Side-chain replacements in an antibody Fv directed at thioredoxin

The site on thioredoxin posed a problem of mixed chemistry. It centered on a helix displaying amide, acidic and basic side chains, with a few nonpolar groups among them and loops alongside. A binder had to supply partners for polar groups that would otherwise be satisfied by water. The structures and binding changes reported here were predicted by computation, and none was observed experimentally.

Target sequence: MSSDLPVVVDFWAPWCGPCKQFAPIFEMVAAPFAERARFVKANTQNETVLGQRYNIRSIPTIAIFHHEQELARVSGAMSPQQLHKWLEEVLGGVGW

Starting Fv: VH: EVQLVESGGGLIQPGGSLRLSCAASGFTFSRSHMSWVRQAPGKGLEWVSVIYTGGYTFYADSVKGRFTISRDNSKNTLYLQMSSLRAEDTAVYYCAREGRTGLDYWGQGTMVTVSS VL: DIQMTQSPFTLSASVGDRVTITCRASQSIGNYLNWYQQKPGKAPKLLIYAASNLQSGVPSRFSGSESGTDFTLTISSLQPEDFATYYCQQDFDTPDTFGQGTKVEIK

Computed backbone of the complex, before any changes:
């Protein structure tokens, strides 16, 4: 039951304009990966402990976790193509 | 030194099939996204297809359903299987590596001529 | 699809001239714009990536800039080896699209 899938997290806040512009990209690119990863948004304003726990220094930050371990992170919004390519790079070997 | 060498081009009749190959060396092929770009004689560059490291593929509308991009990481080789070829597919076909952004290395191309 | 409109299609210039080539995207693409140089009979060569970053080995006379959806390639002092065709390309979203090209010719 506990998911063995990697988790892709979008760390964001409501005051962050770039975060809001990135949100639809994050949601759109998630679809091809529905069987390979879980996609979660983390509101750092409402849950400041998350920003501290994962050492989030800027937003948006997108990070990938698997088995409690951070595999990769990127600070800043990405284009649809760049996000897709990055996910393919990081997730290519996971779950095999 | 990064090298990309295309092969398999030639003269083919309309409706025919042809498989292009691109031999790669000088980098970790399995960790690179790879693309095909073509250029008709005297014309500009046209993106054809990409294959990502995880195997996901995209195609230009002009070639969807007729062309298949694939890779064999054990042979460091990129492929383009072309079928139902048309005169407008006549072009030099370039193999290219995706950098972090942009196509940072290109082969010298292989010519495909589709003519009766 | 994102259309890239490149201008001019042909440009005549002399060695030493400052040359400017413009590329316009049909929508916002951030800085996901690349510039390539192609000489006759040769493969294209990446010059500039992410709108303004010089690729390794490219002379500093080349520069790129952006303003909104308009992107500019500038050659500050044209050299004999710079007579070529230049292409812009967006890689913001798939499918990738190229401009039609700008041929820079000797005047």
């Amino acid at each position: 039951m506990s998911s063995d899938l990697p988790v892709v997290v979008d760390f964001w806040a409501p005051w962050c304009g770039p975060c809001k512009q990135f949100a639809p990209i994050f949601e759109m690119v998630a679809a091809p990966f529905a069987e390979r990863a879980r996609f979660v948004k983390a509101n750092t304003q409402n849950e400041t402990v998350l920003g501290q726990r994962y050492n989030i220094r800027s937003i948006p930050t997108i990070a990938i976790f698997h088995h409690e371990q951070e595999l990769a992170r990127v600070s800043g919004a990405m284009s649809p193509q760049q996000l897709h390519k990055w996910l393919e790079e990081v997730l290519g070997g996971v779950g095999w | 030194e990064v090298q990309l060498v295309e092969s398999g081009g030639g003269l083919i009749q309309p409706g025919g099939s042809l498989r292009l190959s691109c031999a790669a060396s000088g980098f970790t092929f399995s960790r690179s996204h790879m693309s095909w770009v073509r250029q008709a004689p005297g014309k500009g560059l046209e993106w054809v297809s990409v294959i990502y490291t995880g195997g996901y593929t995209f195609y230009a509308d002009s070639v969807k359903g007729r062309f298949t991009i694939s890779r064999d990481n054990s042979k460091n080789t990129l492929y383009l299987q072309m079928s139902s070829l048309r005169a407008e597919d006549t072009a030099v076909y370039y193999c290219a590596r995706e950098g972090r952004t942009g196509l940072d290395y290109w082969g010298q191309g292989t010519m495909v001529t589709v003519s009766s | 699809d994102i259309q890239m409109t490149q201008s001019p299609f042909t440009l005549s210039a002399s060695v030493g001239d400052r040359v400017t080539i413009t590329c316009r995207a049909s929508q916002s693409i951030g800085n996901y714009l690349n510039w390539y140089q192609q000489k006759p009979g040769k493969a294209p060569k990446l010059l500039i990536y992410a709108a303004s970053n010089l690729q390794s080995g490219v002379p500093s006379r080349f520069s790129g800039s952006e303003s909104g959806t308009d992107f500019t390639l500038t050659i500050s002092s044209l050299q004999p080896e710079d007579f070529a065709t230049y292409y812009c390309q967006q890689d913001f979203d798939t499918p990738d699209t190229f401009g039609q090209g700008t041929k820079v010719e000797i005047k």

Numbering ran sequentially along each chain. Antibody residues are labeled heavy or light, and unlabeled residues belong to the target. Each design was made from, and compared with, the current lead, initially the starting Fv.

The first design carried light F92Y. The phenylalanine had rested against S79 and P80 and hydrogen-bonded through its backbone to S79 and Q81. The replacement was predicted to leave the stability of the complex about the same and was not kept. Tyrosine reproduced these contacts, and its hydroxyl found no partner.

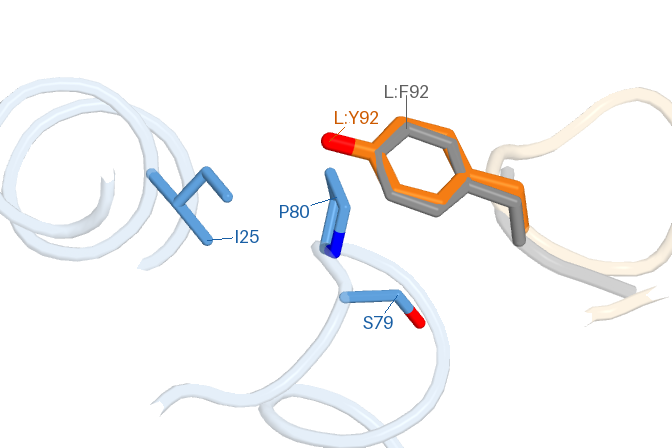
Light F92Y near I25, S79 and P80, with the old side chain gray, the new one orange and target residues blue. These views use one predicted model apiece and draw its polar contacts as dashes; the text counts only contacts that most of the models share.

Light Y32R and light D96Y were introduced together. The tyrosine had contacted and hydrogen-bonded to S79 and Q82, while the aspartate had hydrogen-bonded to Q81. The pair was predicted to destabilize the complex severely. No reliable binding geometry emerged, so neither the added positive charge nor the lost carboxylate could be singled out.

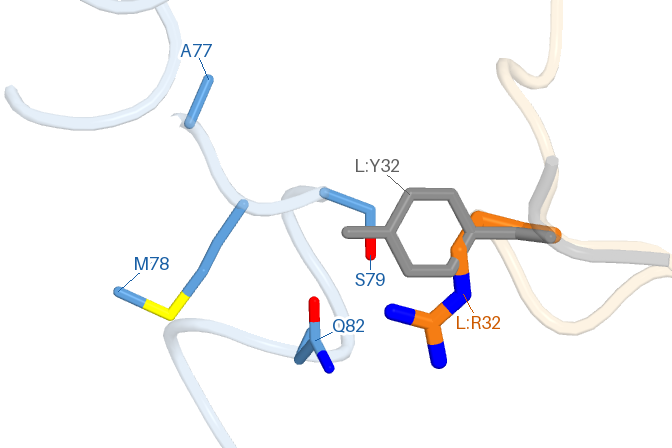
Light Y32R, overlaid on the lead's pose, with A77, M78, S79 and Q82.

Light F92V and light D93E altered neighboring CDR-L3 residues that both lay against P80. Together they were predicted to destabilize the complex greatly. The binding mode became uncertain, possibly because valine covered less of the proline than an aromatic ring had.

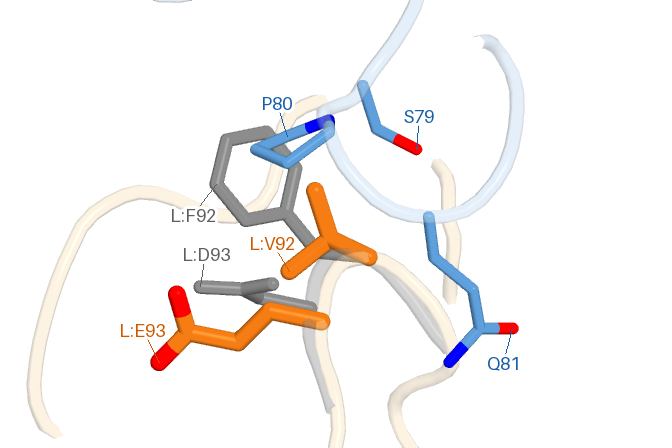
Light F92V and light D93E, overlaid on the lead's pose, with S79, P80 and Q81.

Another design combined heavy H33Q with light Y32Q. The histidine had touched K85 and E89, hydrogen-bonding to the backbone of the former and to the latter, and the tyrosine had engaged S79 and Q82. This design was predicted to destabilize the complex sharply. It could not be placed dependably on the target, and the contributions of the two flexible amides remained unresolved.

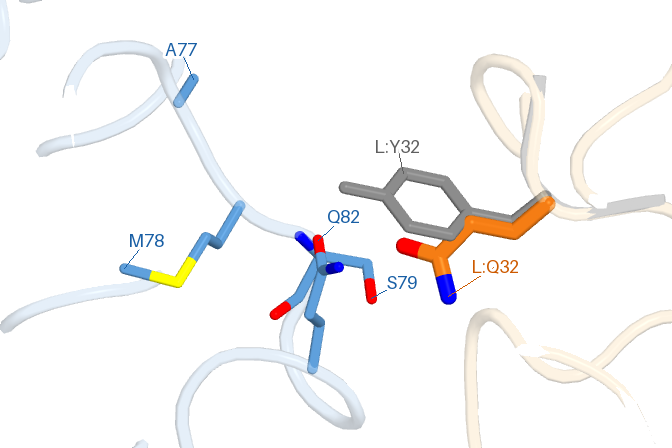
Light Y32Q, overlaid on the lead's pose, with A77, M78, S79 and Q82.

Light D93S and light D96H replaced the aspartates that touched P80 and hydrogen-bonded to Q81, respectively. The changes were predicted to destabilize the complex markedly. No trustworthy structure resulted, although the loss of a carboxylate accepting a hydrogen bond from Q81 was a plausible cause.

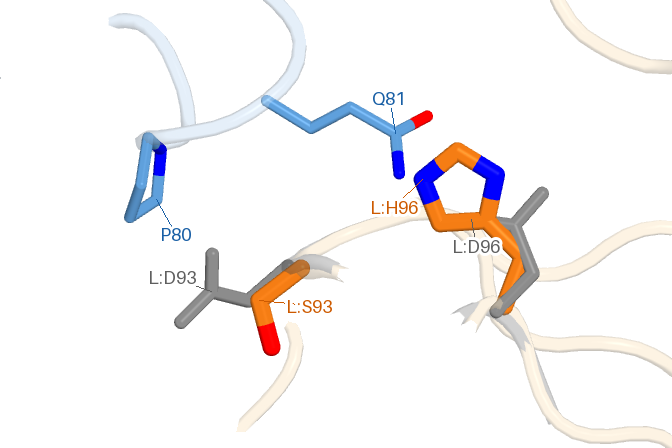
Light D93S and light D96H, overlaid on the lead's pose, with P80 and Q81.

Heavy Y52V was paired with heavy R100T. The tyrosine had lain across H84, K85 and E88, whereas the arginine had only grazed Q82 and K85. The combination was predicted to destabilize the complex severely. Its orientation was poorly defined, and the more extensive contacts of the tyrosine made that residue the likelier loss.

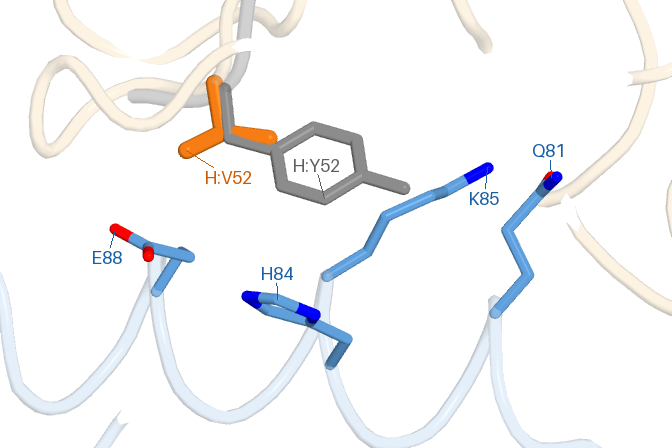
Heavy Y52V, overlaid on the lead's pose, with Q81, H84, K85 and E88.

Light F92V was then examined alone, again replacing the ring against S79 and P80. It was predicted to destabilize the complex greatly. With no reliable geometry here either, valine was sufficient to account for the earlier result with light D93E. A short, branched side chain probably could not reproduce the ring's packing.

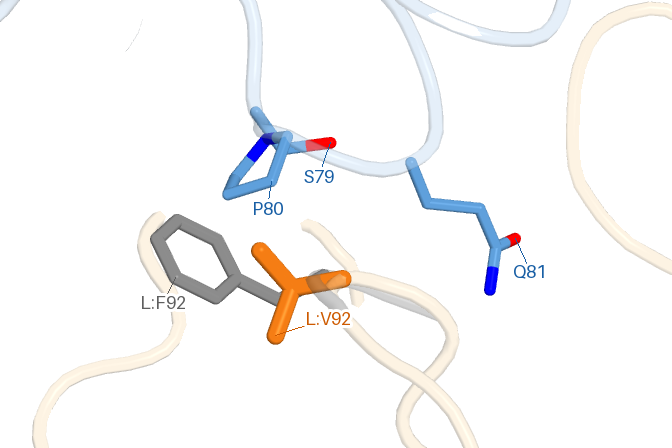
Light F92V, overlaid on the lead's pose, with S79, P80 and Q81.

Heavy Y52S and heavy T53I changed the tyrosine spanning H84, K85 and E88 and the threonine bonded to the E88 backbone. They were predicted to destabilize the complex strongly. The placement was uncertain, and either the missing ring or the missing threonine hydroxyl could have been responsible.

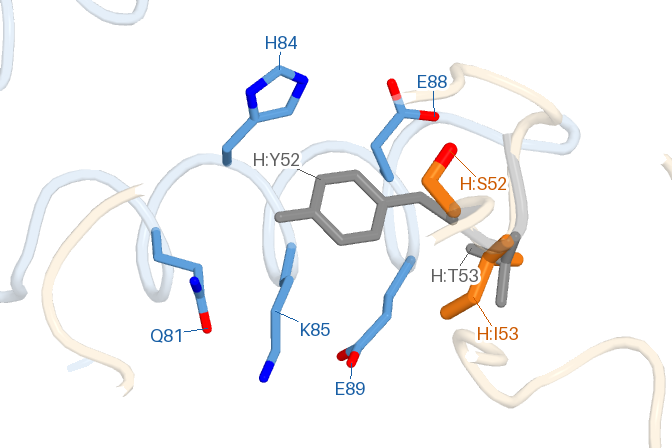
Heavy Y52S and heavy T53I, overlaid on the lead's pose, with Q81, H84, K85, E88 and E89.

Heavy Y52F removed only the hydroxyl from that same tyrosine, while light D91E lengthened an aspartate in marginal contact with S79 and Q81. The pair was predicted to destabilize the complex severely and gave no dependable structure. The lead's contacts did not explain so large an effect.

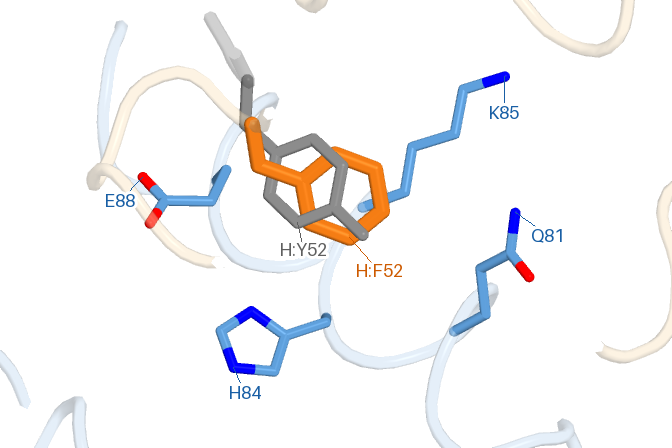
Heavy Y52F with Q81, H84, K85 and E88.

Heavy Y56W enlarged a ring that sat against P32 and H84. This single replacement was predicted to destabilize the complex greatly. No credible binding mode was found, perhaps because indole was too bulky for the space between the target's loop and helix.

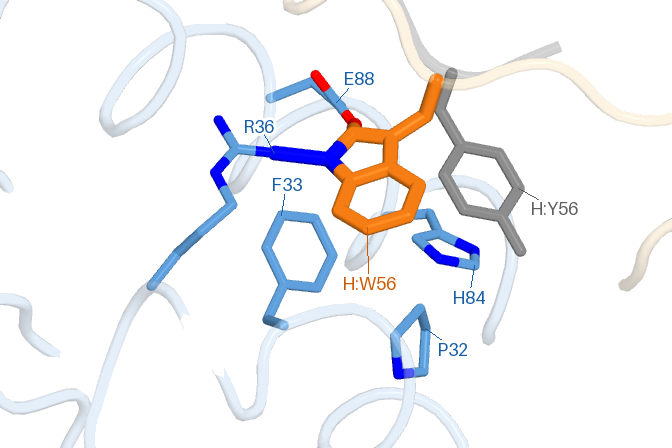
Heavy Y56W with P32, F33, R36, H84 and E88.

Light Y32V replaced the tyrosine that contacted and hydrogen-bonded to S79 and Q82. It was predicted to stabilize the complex and became the current lead. Valine only brushed those residues, but Q81 gained hydrogen bonds from heavy Y52 and the light D91 backbone, while its bond to light T94 gave way to simple packing. A compact side chain may have let the Fv settle around Q81 in a way that the longer tyrosine, arginine and glutamine did not, although the last two were never tested alone.

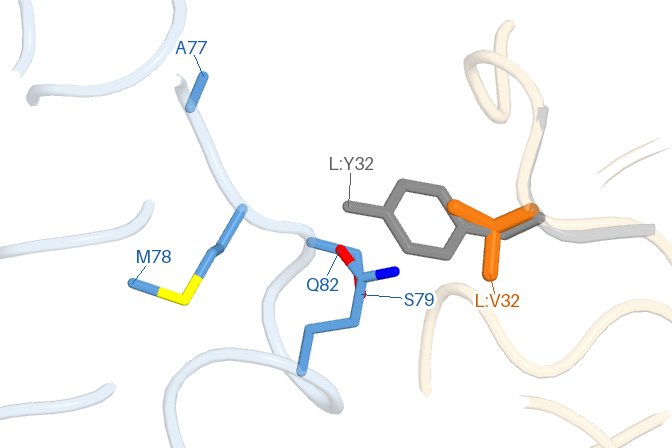
Light Y32V with A77, M78, S79 and Q82.

Heavy G54R added a side chain to a glycine whose backbone hydrogen-bonded to E88. It was predicted to destabilize the complex. Arginine leaned against E88 and G92 but formed no salt bridge, and the backbone bond disappeared. The loop probably relied on glycine to approach the glutamate correctly.

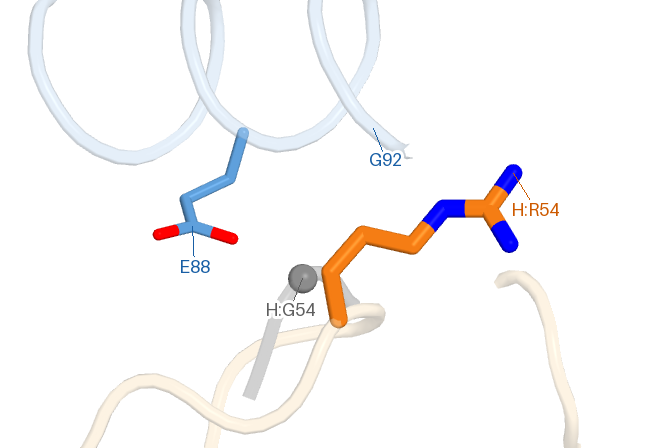
Heavy G54R with E88 and G92.

Heavy Y56H, at the ring touching P32 and H84, was combined with light F92Y, at the ring touching S79 and P80. The design was predicted to stabilize the complex, and both replacements entered the current lead. Histidine contacted P32, F33, H84 and E88, hydrogen-bonding to H84 and, through its backbone, to E88. Heavy Y52 gained packing against Q81 as light T94 lost it. Because light F92Y had been neutral in the starting Fv and again changed none of its own contacts, the small polar ring at heavy 56 was the likelier source of the gain.

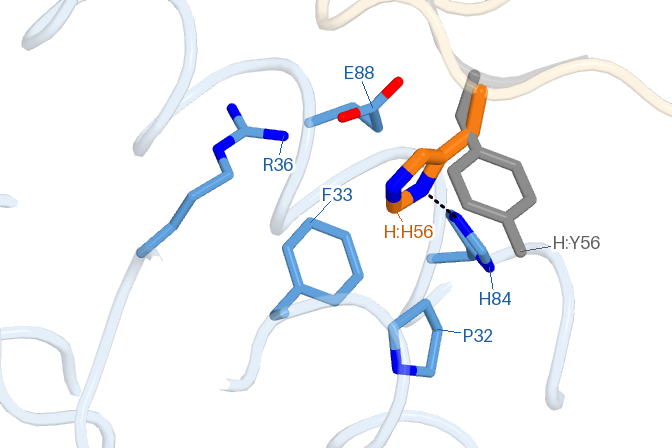
Heavy Y56H with P32, F33, R36, H84 and E88.

Heavy Y52R and light Y92F followed. The heavy tyrosine by then hydrogen-bonded to Q81 as well as spanning H84, K85 and E88, and the light tyrosine covered S79 and P80. The pair was predicted to destabilize the complex sharply, leaving its geometry unresolved. Since phenylalanine had previously served at light 92, the flexible cation introduced near K85 was the more probable cause.

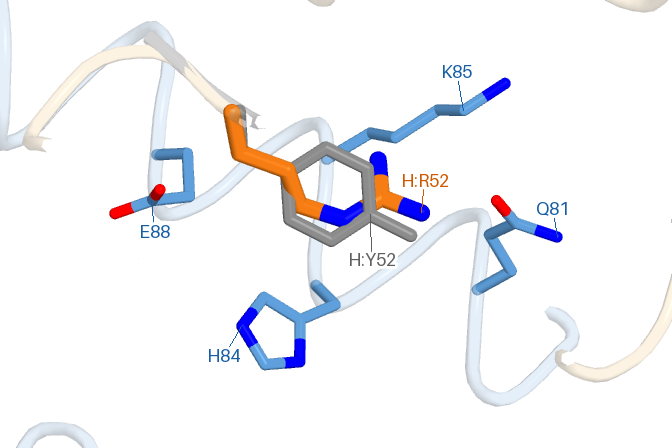
Heavy Y52R, overlaid on the lead's pose, with Q81, H84, K85 and E88.

Light T94V and light D96E replaced a threonine at the fringe of Q81 and the aspartate hydrogen-bonded to it. They were predicted to stabilize the complex, and both were carried into the current lead. Valine remained peripheral and glutamate kept the hydrogen bond, so the contacts did not explain the gain or assign it to either replacement. Unlike the tyrosine and histidine tried at light 96, glutamate preserved the carboxylate.

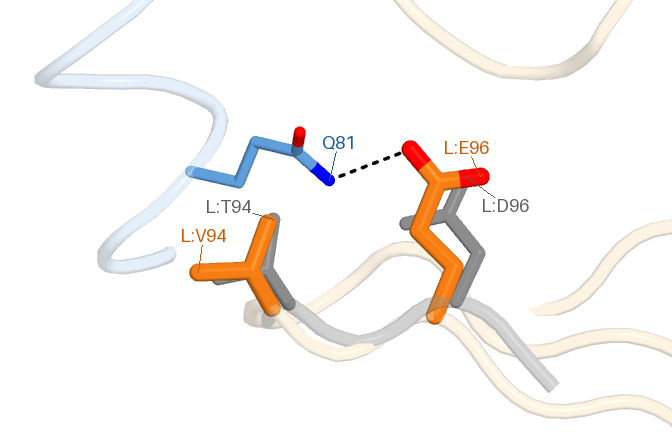
Light D96E and light T94V with Q81.

Heavy Y52F was revisited with light Y92S, altering the tyrosine bonded to Q81 and the one covering S79 and P80. The design was predicted to destabilize the complex greatly. Phenylalanine still lay along H84, K85 and E88 but lost Q81, while serine kept the backbone bonds without the ring's packing. Heavy H33 shifted from E89 to E88, heavy T53 lost its bond to E88, and light V32 gained contact with Q82. Both replacements probably contributed, though their effects were not separated.

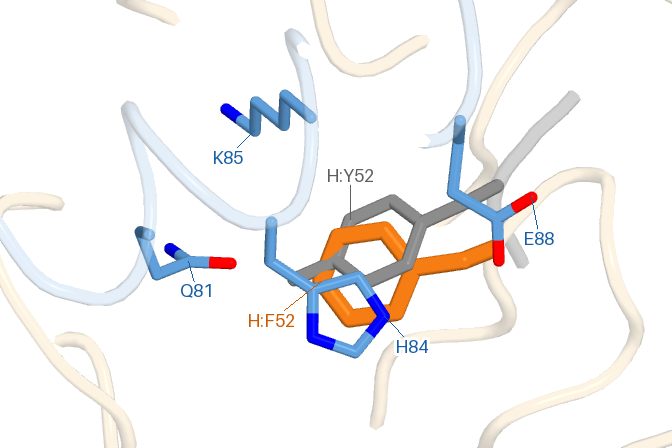
Heavy Y52F with Q81, H84, K85 and E88.

The best design overall carried heavy Y56H and light Y32V, F92Y, T94V and D96E. Together these were predicted to stabilize the complex greatly relative to the starting Fv, with a confidently modeled interface.

Final Fv: VH: EVQLVESGGGLIQPGGSLRLSCAASGFTFSRSHMSWVRQAPGKGLEWVSVIYTGGHTFYADSVKGRFTISRDNSKNTLYLQMSSLRAEDTAVYYCAREGRTGLDYWGQGTMVTVSS VL: DIQMTQSPFTLSASVGDRVTITCRASQSIGNVLNWYQQKPGKAPKLLIYAASNLQSGVPSRFSGSESGTDFTLTISSLQPEDFATYYCQQDYDVPETFGQGTKVEIK

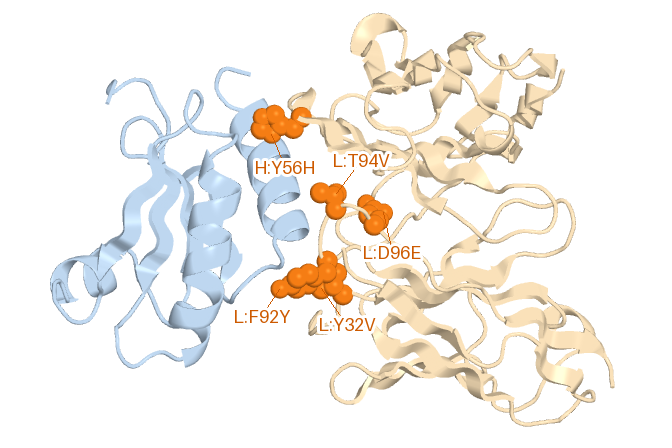
The final complex, with the target pale blue, the Fv pale orange and side chains that differ from the start shown as orange spheres.

The predictions favored a binder that surrounded Q81 with hydrogen-bond partners: tyrosine at heavy 52, a carboxylate at light 96 and the backbone of light 91 and 92. They favored phenylalanine or tyrosine at light 92 over S79 and P80, compact valine at light 32, and histidine at heavy 56 between P32 and H84. Further along the helix, E88 was held by heavy T53 and the backbone of heavy G54, G55 and H56. Heavy H33 engaged K85 and E89, which formed salt bridges with heavy E98 and heavy R100, respectively, although none of these three antibody positions was varied alone. The predictions disfavored tryptophan at heavy 56, arginine at heavy 54 and small side chains at light 92. Every design that replaced heavy Y52 or removed the light 96 carboxylate was also strongly disfavored, though always in company with a second replacement.